# Shaping a minibinder for an AMP-binding enzyme domain

Our target is a bacterial protein containing an AMP-binding enzyme C-terminal domain. The site we care about is an exposed strand edge, with hydrophobic side chains in the middle and charged ones around them.

Here is the target: MMAKIKQGNEIWHRMGDLGWRDKKGRIWFCGRKSHRVITKDITLFTIPCEAIFNDHPKVFRSALVGVGPHKNKKPAICIELIDKNQKINKKDLTSELLEIANQNEMTKNIVTVMYHKSFPVDIRHNSKIFREKLAAWAEKKLR

And here is our starting binder, 64 residues long: QRRPATHIMFDLERGTATFRFVGDKQKKEIPFSELGLTSDVDELLAFAFDALIDEDLPLRPVPQ

Structure prediction before any mutation:
């Protein structure tokens, strides 16, 4: 498969992964193609969206998943907190996260925040996230 | 042992890779030479693929 090149020296990753090249010759990895969330109107890429939420002091990691029918997914941001035993006001935290999301072009359409105590991970592979399992969990919870 | 990355950027002009790892708020900049990498874009993206925070099923390239 040939890589596509976008305006401003942007490139697509050759093997289903996606990258973005800026005018200063920096390549930004946008996440795995298989994990993008394709909504009715736009396509959301995981790494840039998750970076916005990962900046919050109480967030250990986040994962963008799609919920609902194929090609018409609703984006949901799953949050794993740094302090799993601390009782926090999740209503307030959700409001903070949604305000941050609304101020960024990439994340302004993410209006669903979900909390998972401990993401499903593959401990044999540096605790990498089983995103498909996380998406199935989110699907079930939102029904 | 390095945790998975949540952010990866390659600076071809500087010859460096910048990572943000799970649980860290600070990014780390590492020269390509310390990673055994060149400025070949395909090599860099393959390296980023291996550093991601999640499993991708399948991990192989899609057919042309």
């Amino acid at each position: 498969m040939m890589a596509k090149i976008k305006q401003g020296n942007e490139i697509w990753h050759r093997m289903g992964d996606l990258g973005w090249r800026d005018k200063k010759g920096r390549i930004w990895f946008c996440g795995r193609k298989s994990h993008r969330v394709i909504t009715k109107d736009i396509t959301l890429f995981t790494i840039p969206c998750e970076a916005i939420f990962n900046d919050h002091p109480k967030v250990f990691r986040s994962a963008l998943v799609g919920v609902g029918p194929h090609k018409n997914k609703k984006p949901a941001i799953c949050i794993e907190l740094i302090d799993k035993n601390q009782k926090i006001n999740k209503k307030d935290l959700t409001s903070e996260l949604l305000e941050i999301a609304n101020q960024n072009e990439m994340t302004k359409n993410i209006v669903t925040v979900m909390y998972h105590k401990s993401f499903p991970v593959d401990i044999r592979h540096n605790s990498k996230i089983f995103r498909e399992k996380l998406a199935a969990w989110a699907e079930k919870k939102l029904r | 042992q390095r945790r998975p990355a949540t952010h990866i950027m390659f600076d071809l002009e500087r010859g460096t890779a910048t990572f943000r790892f799970v649980g860290d708020k600070q990014k780390k900049e590492i020269p390509f030479s310390e990673l055994g990498l060149t400025s070949d874009v395909d090599e860099l993206l393959a390296f980023a693929f291996d550093a991601l925070i999640d499993e991708d099923l399948p991990l192989r390239p899609v057919p042309q």

The binder's first strand pairs with the target's backbone at Ile27 and Phe29, and its helix lies alongside. Every structure and verdict on binding here comes from prediction, and none has been measured. We compare each variant with the best design so far, and keep its changes only if it comes out ahead.

## The helix end and the polar rim

We begin with p.Asp54Ser + p.Glu55Leu + p.Asp56Asn, which is predicted to bind worse. At the end of the binder's helix, Asp54 and Asp56 form salt bridges with the target's Arg131 and Arg32, while Glu55 hydrogen-bonds to its His125. Removing all three acids plausibly costs those interactions, but the variant has no reliable placement, so we cannot inspect its contacts.

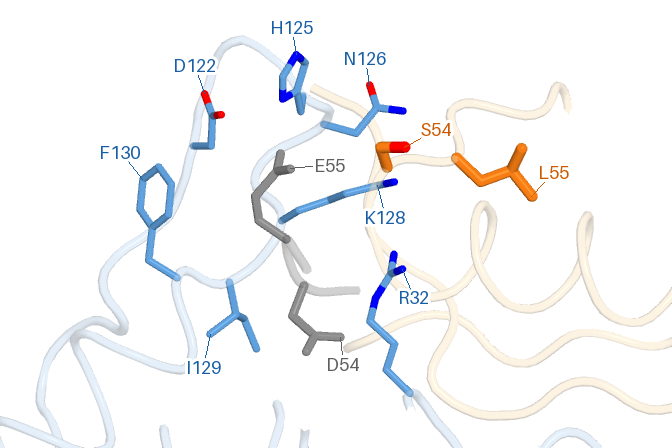
Here are p.Glu55Leu and p.Asp54Ser, laid onto the earlier pose near target Arg32 and His125, with old side chains gray, new ones orange and target residues blue. Each close-up shows one of several predicted models, with close polar atoms joined by dashes; only those that persist from model to model count as bonds in the text.

For p.Ala48Tyr + p.Asp50Glu + p.Glu55Gly, the prediction is also worse binding. The helix's small Ala48 rests against target Phe29, where a tyrosine may not fit. With three changes and an uncertain structure, that remains a guess.

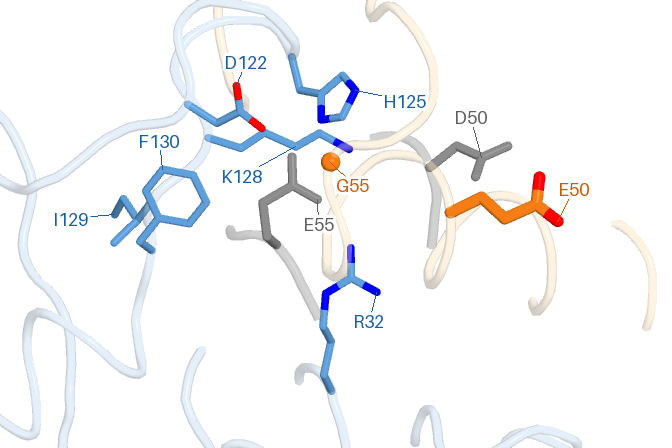
The changes p.Glu55Gly and p.Asp50Glu are overlaid on the earlier pose beside target Asp122, His125 and Lys128.

Next, p.Leu12Met + p.Asp50Pro + p.Asp54Ala is predicted to bind worse. The binder's Asp50 makes a backbone hydrogen bond to target Lys128, and proline could distort the helix there. Alanine also cannot keep the bridge to target Arg131. No dependable pose emerges to test either idea.

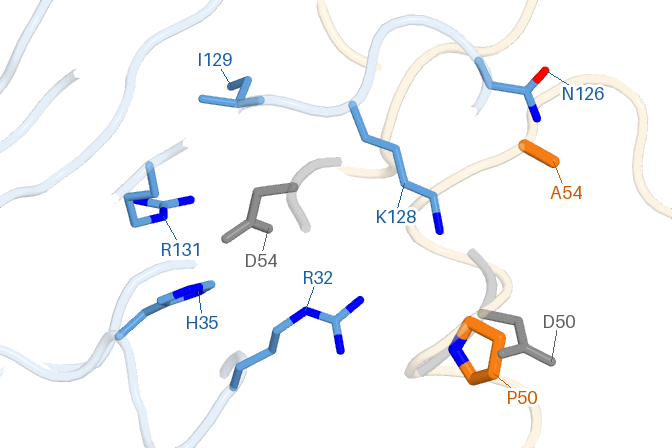
We see p.Asp54Ala and p.Asp50Pro on the earlier pose, with target His35, Lys128 and Arg131.

What about p.Arg20Lys + p.Lys25Tyr + p.Asp56Lys? It is predicted to bind worse, and its position is unclear. Originally, Arg20 on the binder's second strand pairs with target Asp55, and its loop residue Lys25 hydrogen-bonds to the target's backbone at Asn54, His56 and Val59. Tyrosine probably cannot imitate that, and the new Lys56 may repel target Arg32.

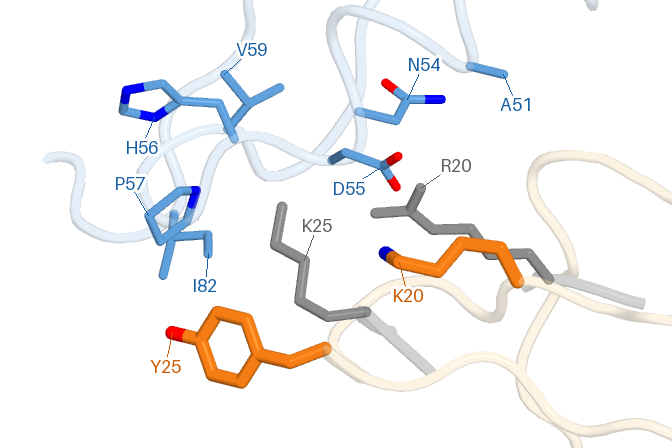
This view shows p.Lys25Tyr and p.Arg20Lys near target Asn54, Asp55 and His56.

## Around the paired strand

With p.Leu12Glu + p.Asp56Asn, the design is predicted to bind worse. The binder's Leu12, just past its first strand, lies against target Ile27. We get no trustworthy new contacts, but putting a charge beside that hydrophobic residue and removing the bridge to target Arg32 could both hurt.

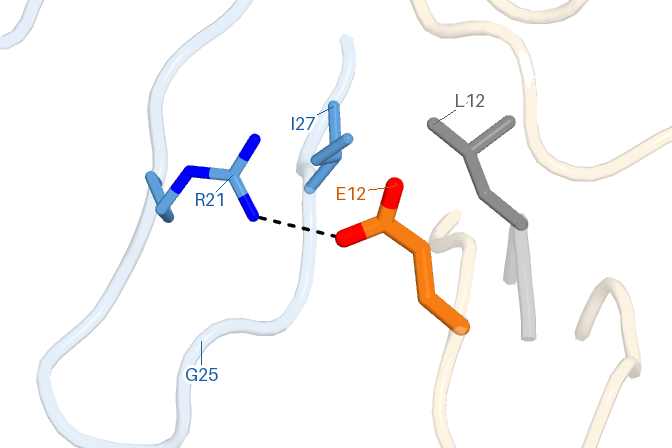
Target Arg21, Gly25 and Ile27 surround p.Leu12Glu.

The pair p.Pro4Asn + p.Asp11Gln is predicted to bind far worse. In the starting binder, loop residue Pro4 touches target Asn126 and Lys128, and strand residue Asp11 touches target Arg26. Proline's stiffness or aspartate's charge may matter, though the variant cannot be placed well enough to tell.

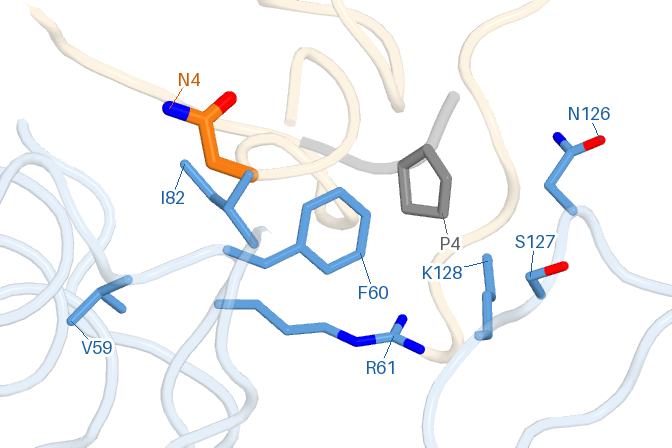
The earlier pose frames p.Pro4Asn with target Phe60, Asn126 and Lys128.

Now take p.Leu45Asn + p.Asp54Gln, predicted to bind worse. On the helix, a polar group replaces the leucine that meets target Phe29, and a neutral one replaces the partner of target Arg131. Either could be responsible, and the new arrangement is unresolved.

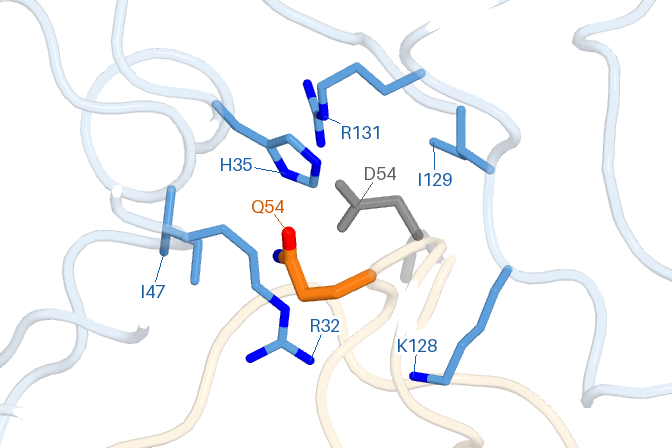
The change p.Asp54Gln appears with target Arg32, His35 and Arg131.

The variant p.Pro4Leu + p.Asp11Asn is predicted to bind far worse, with no settled structure. So neither a polar nor a hydrophobic replacement for the binder's Pro4 has helped. Notice, though, that both variants also remove the acid beside target Arg26, so we cannot single out the proline.

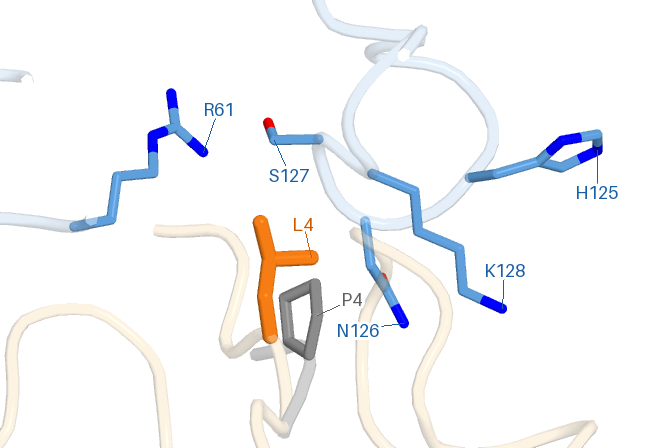
Laid onto the earlier pose, p.Pro4Leu sits near target Asn126, Ser127 and Lys128.

## The first strand and the helix face

Then comes p.Thr6Tyr + p.Glu55Gly, which is predicted to bind better. On the binder's first strand, Thr6 only grazes the target, whereas Tyr6 rests on target Ala51 and Asn54. Glycine gives up the hydrogen bond to target His125, but takes an acid away from target Asp122. The binder shifts, gaining a backbone hydrogen bond from its Gly23 to target Phe60 and losing those to target Asn126 and Arg32. Added packing and reduced repulsion may both contribute, although the same glycine appeared in an earlier losing variant. We keep both changes.

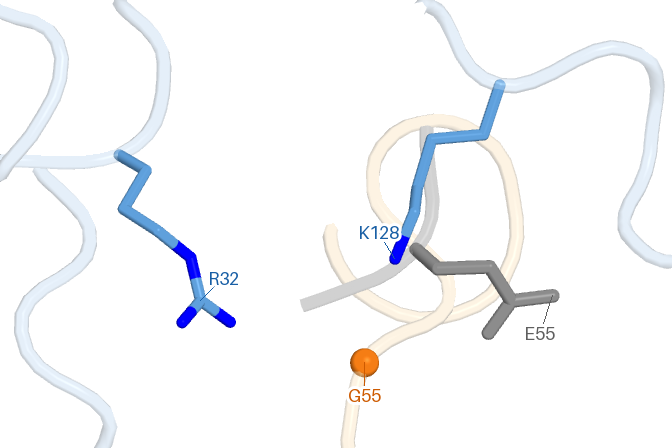
Here p.Glu55Gly is shown near target Arg32 and Lys128, with the old binder laid onto the new pose.

On that background, p.Val22Ile + p.Leu45Pro is predicted to bind far worse. The binder's loop residue Val22 fits against target Phe60 and Arg61, where isoleucine might crowd. Its Leu45 now makes little contact, but proline could disrupt the helix itself. The model offers no firm pose.

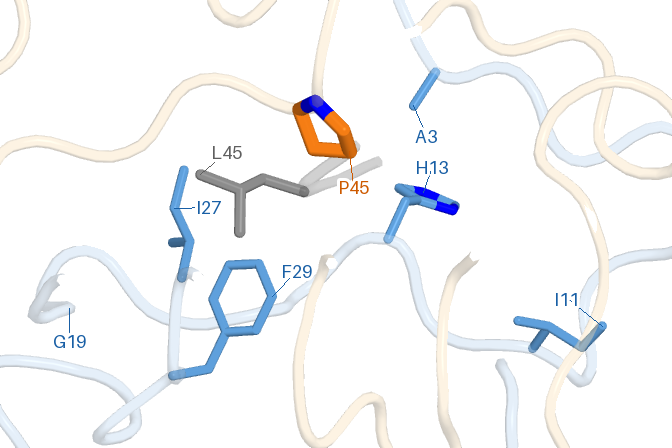
We see p.Leu45Pro with target Gly19, Ile27 and Phe29.

For p.Lys28Arg + p.Phe49Arg, the prediction is better binding. The helix's Phe49 lies against target Met15, Asp17 and Arg32, a largely charged patch. Arginine loses the methionine contact but forms a salt bridge with Asp17, which may outweigh the like charge of Arg32 nearby. Binder position 28, on the third strand, has no stable contact before or after. The bridge is thus the likelier explanation, though it is not tested alone, and both changes go forward.

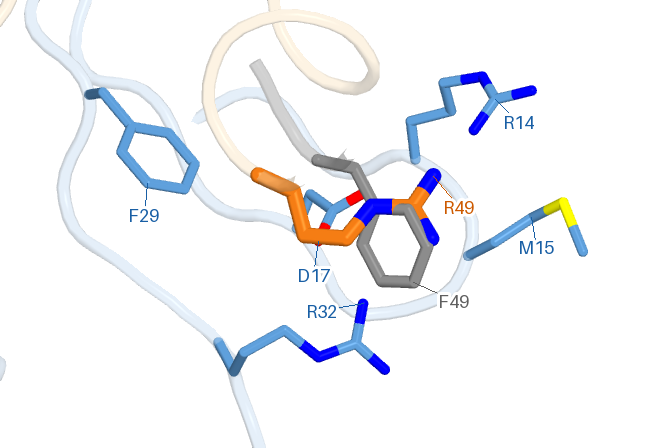
Target Met15, Asp17 and Arg32 are drawn around p.Phe49Arg.

Next, p.Val22Ile + p.Leu45Gln is predicted to bind far worse. By now the binder's Leu45 nestles against target Trp12, Asp17 and Leu18, and polar glutamine may suit that spot poorly. The isoleucine near target Phe60 is equally suspect, and we have no reliable structure to separate them.

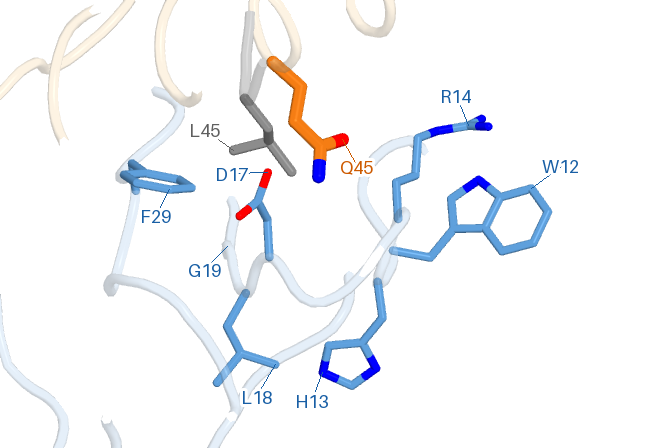
This is p.Leu45Gln beside target Trp12, Asp17 and Leu18.

## The hydrophobic center and its flanks

With p.Tyr6Gly + p.Gln64His, the design is predicted to bind worse. Glycine surrenders the ring's packing against target Ala51 and Asn54, along with a hydrogen bond it has acquired to target Asp55. The binder's last residue makes no lasting contact either way, which points to the lost tyrosine, or to a strand loosened by glycine.

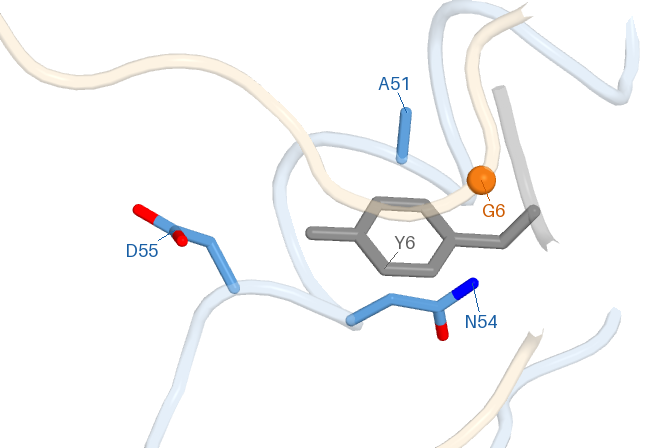
The change p.Tyr6Gly faces target Ala51, Asn54 and Asp55.

And p.Phe10Val + p.Val22Ile? That is predicted to bind far worse, without a credible placement. The binder's Phe10 both pairs with target Ile27 through the backbone and leans against it, so a smaller valine might leave a gap. But p.Val22Ile has now accompanied three large losses, and could contribute to each.

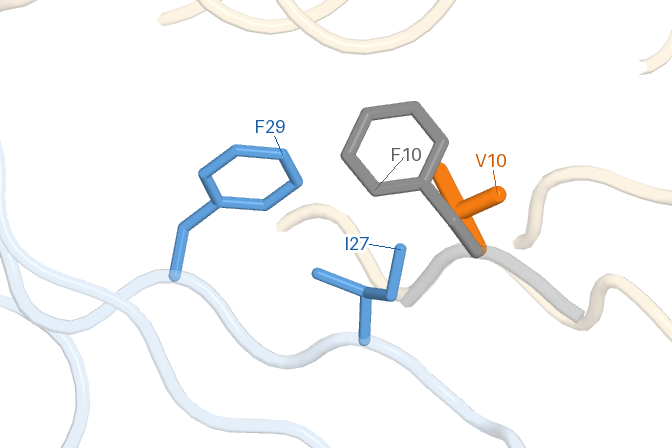
Here p.Phe10Val is drawn with target Ile27 and Phe29.

The variant p.Leu12Pro + p.Asp24Ser + p.Leu52Ile is predicted to bind better. The local contacts don't explain why: the binder's Pro12 only brushes the target, its loop residue Ser24 has no steady partner, and its helix residue Ile52 meets target Phe29 and Ile47 just as leucine does. Elsewhere, binder Gly23 regains a lapsed backbone bond to target Phe60, and binder Lys25 one to target Asn54, so the loop may sit more snugly. We keep all three changes.

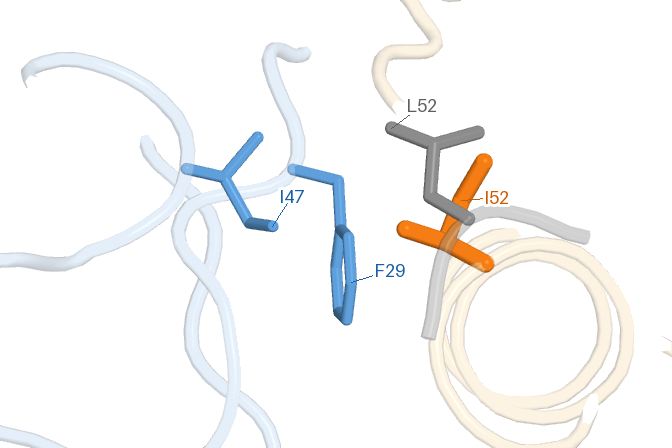
Target Phe29 and Ile47 flank p.Leu52Ile.

For p.Tyr6Thr + p.Arg49Asp, the prediction is worse binding. Threonine scarcely reaches the surface that tyrosine covers. Aspartate gains a salt bridge with target Arg32 but sits near the like charge of target Asp17, and the bridge from binder Asp42 to target Arg14 disappears. Either change could account for the loss.

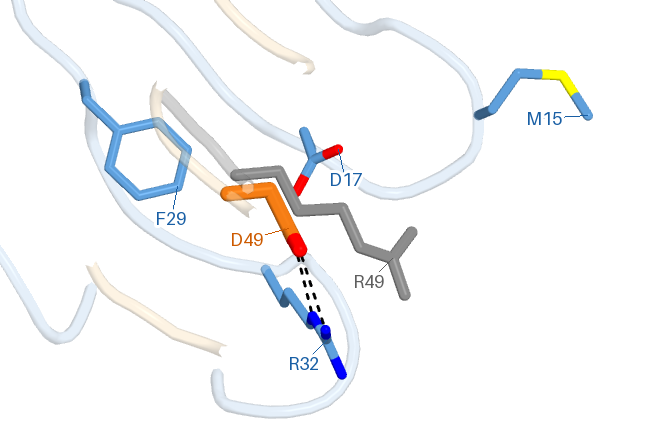
We see p.Arg49Asp with target Asp17 and Arg32.

## What this target wants

Our best design carries p.Thr6Tyr + p.Leu12Pro + p.Asp24Ser + p.Lys28Arg + p.Phe49Arg + p.Leu52Ile + p.Glu55Gly. It is predicted to bind far better than the start, with a confidently modelled interface.

Here is its sequence: QRRPAYHIMFDPERGTATFRFVGSKQKREIPFSELGLTSDVDELLAFARDAIIDGDLPLRPVPQ

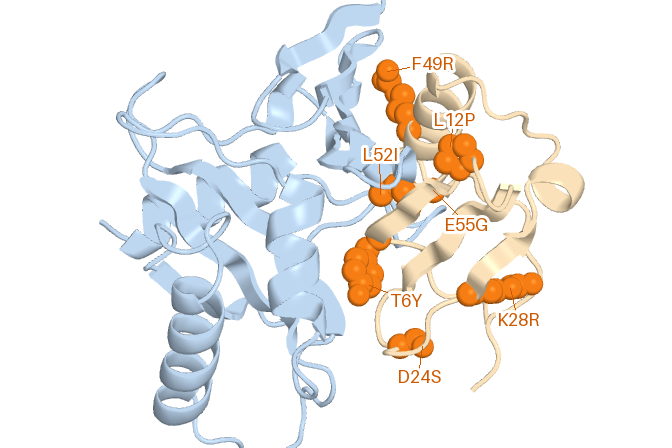
The whole complex shows the target in pale blue and the binder in pale orange, with side chains that differ from the start as orange spheres.

The predictions favor a binder strand whose hydrophobic Ile8 and Phe10 pair with target Phe29 and Ile27, and a large side chain such as Tyr6 reaching target Ala51 and Asn54. On the binder's helix, they favor a nonpolar face of Leu45, small Ala48, Ile52 and Ile53, bordered by Asp42 and Arg49 to meet the target's Arg14 and Asp17. The favored design also keeps Arg20 for target Asp55, Lys25 for the nearby target backbone, and compact Val22 against target Phe60.

Because the changes always come in groups, the warnings are tentative. The predictions lean against enlarging the binder's Val22, shrinking its Tyr6 or Phe10, putting proline or a polar residue at its position 45, and replacing its Pro4 and Asp11 together.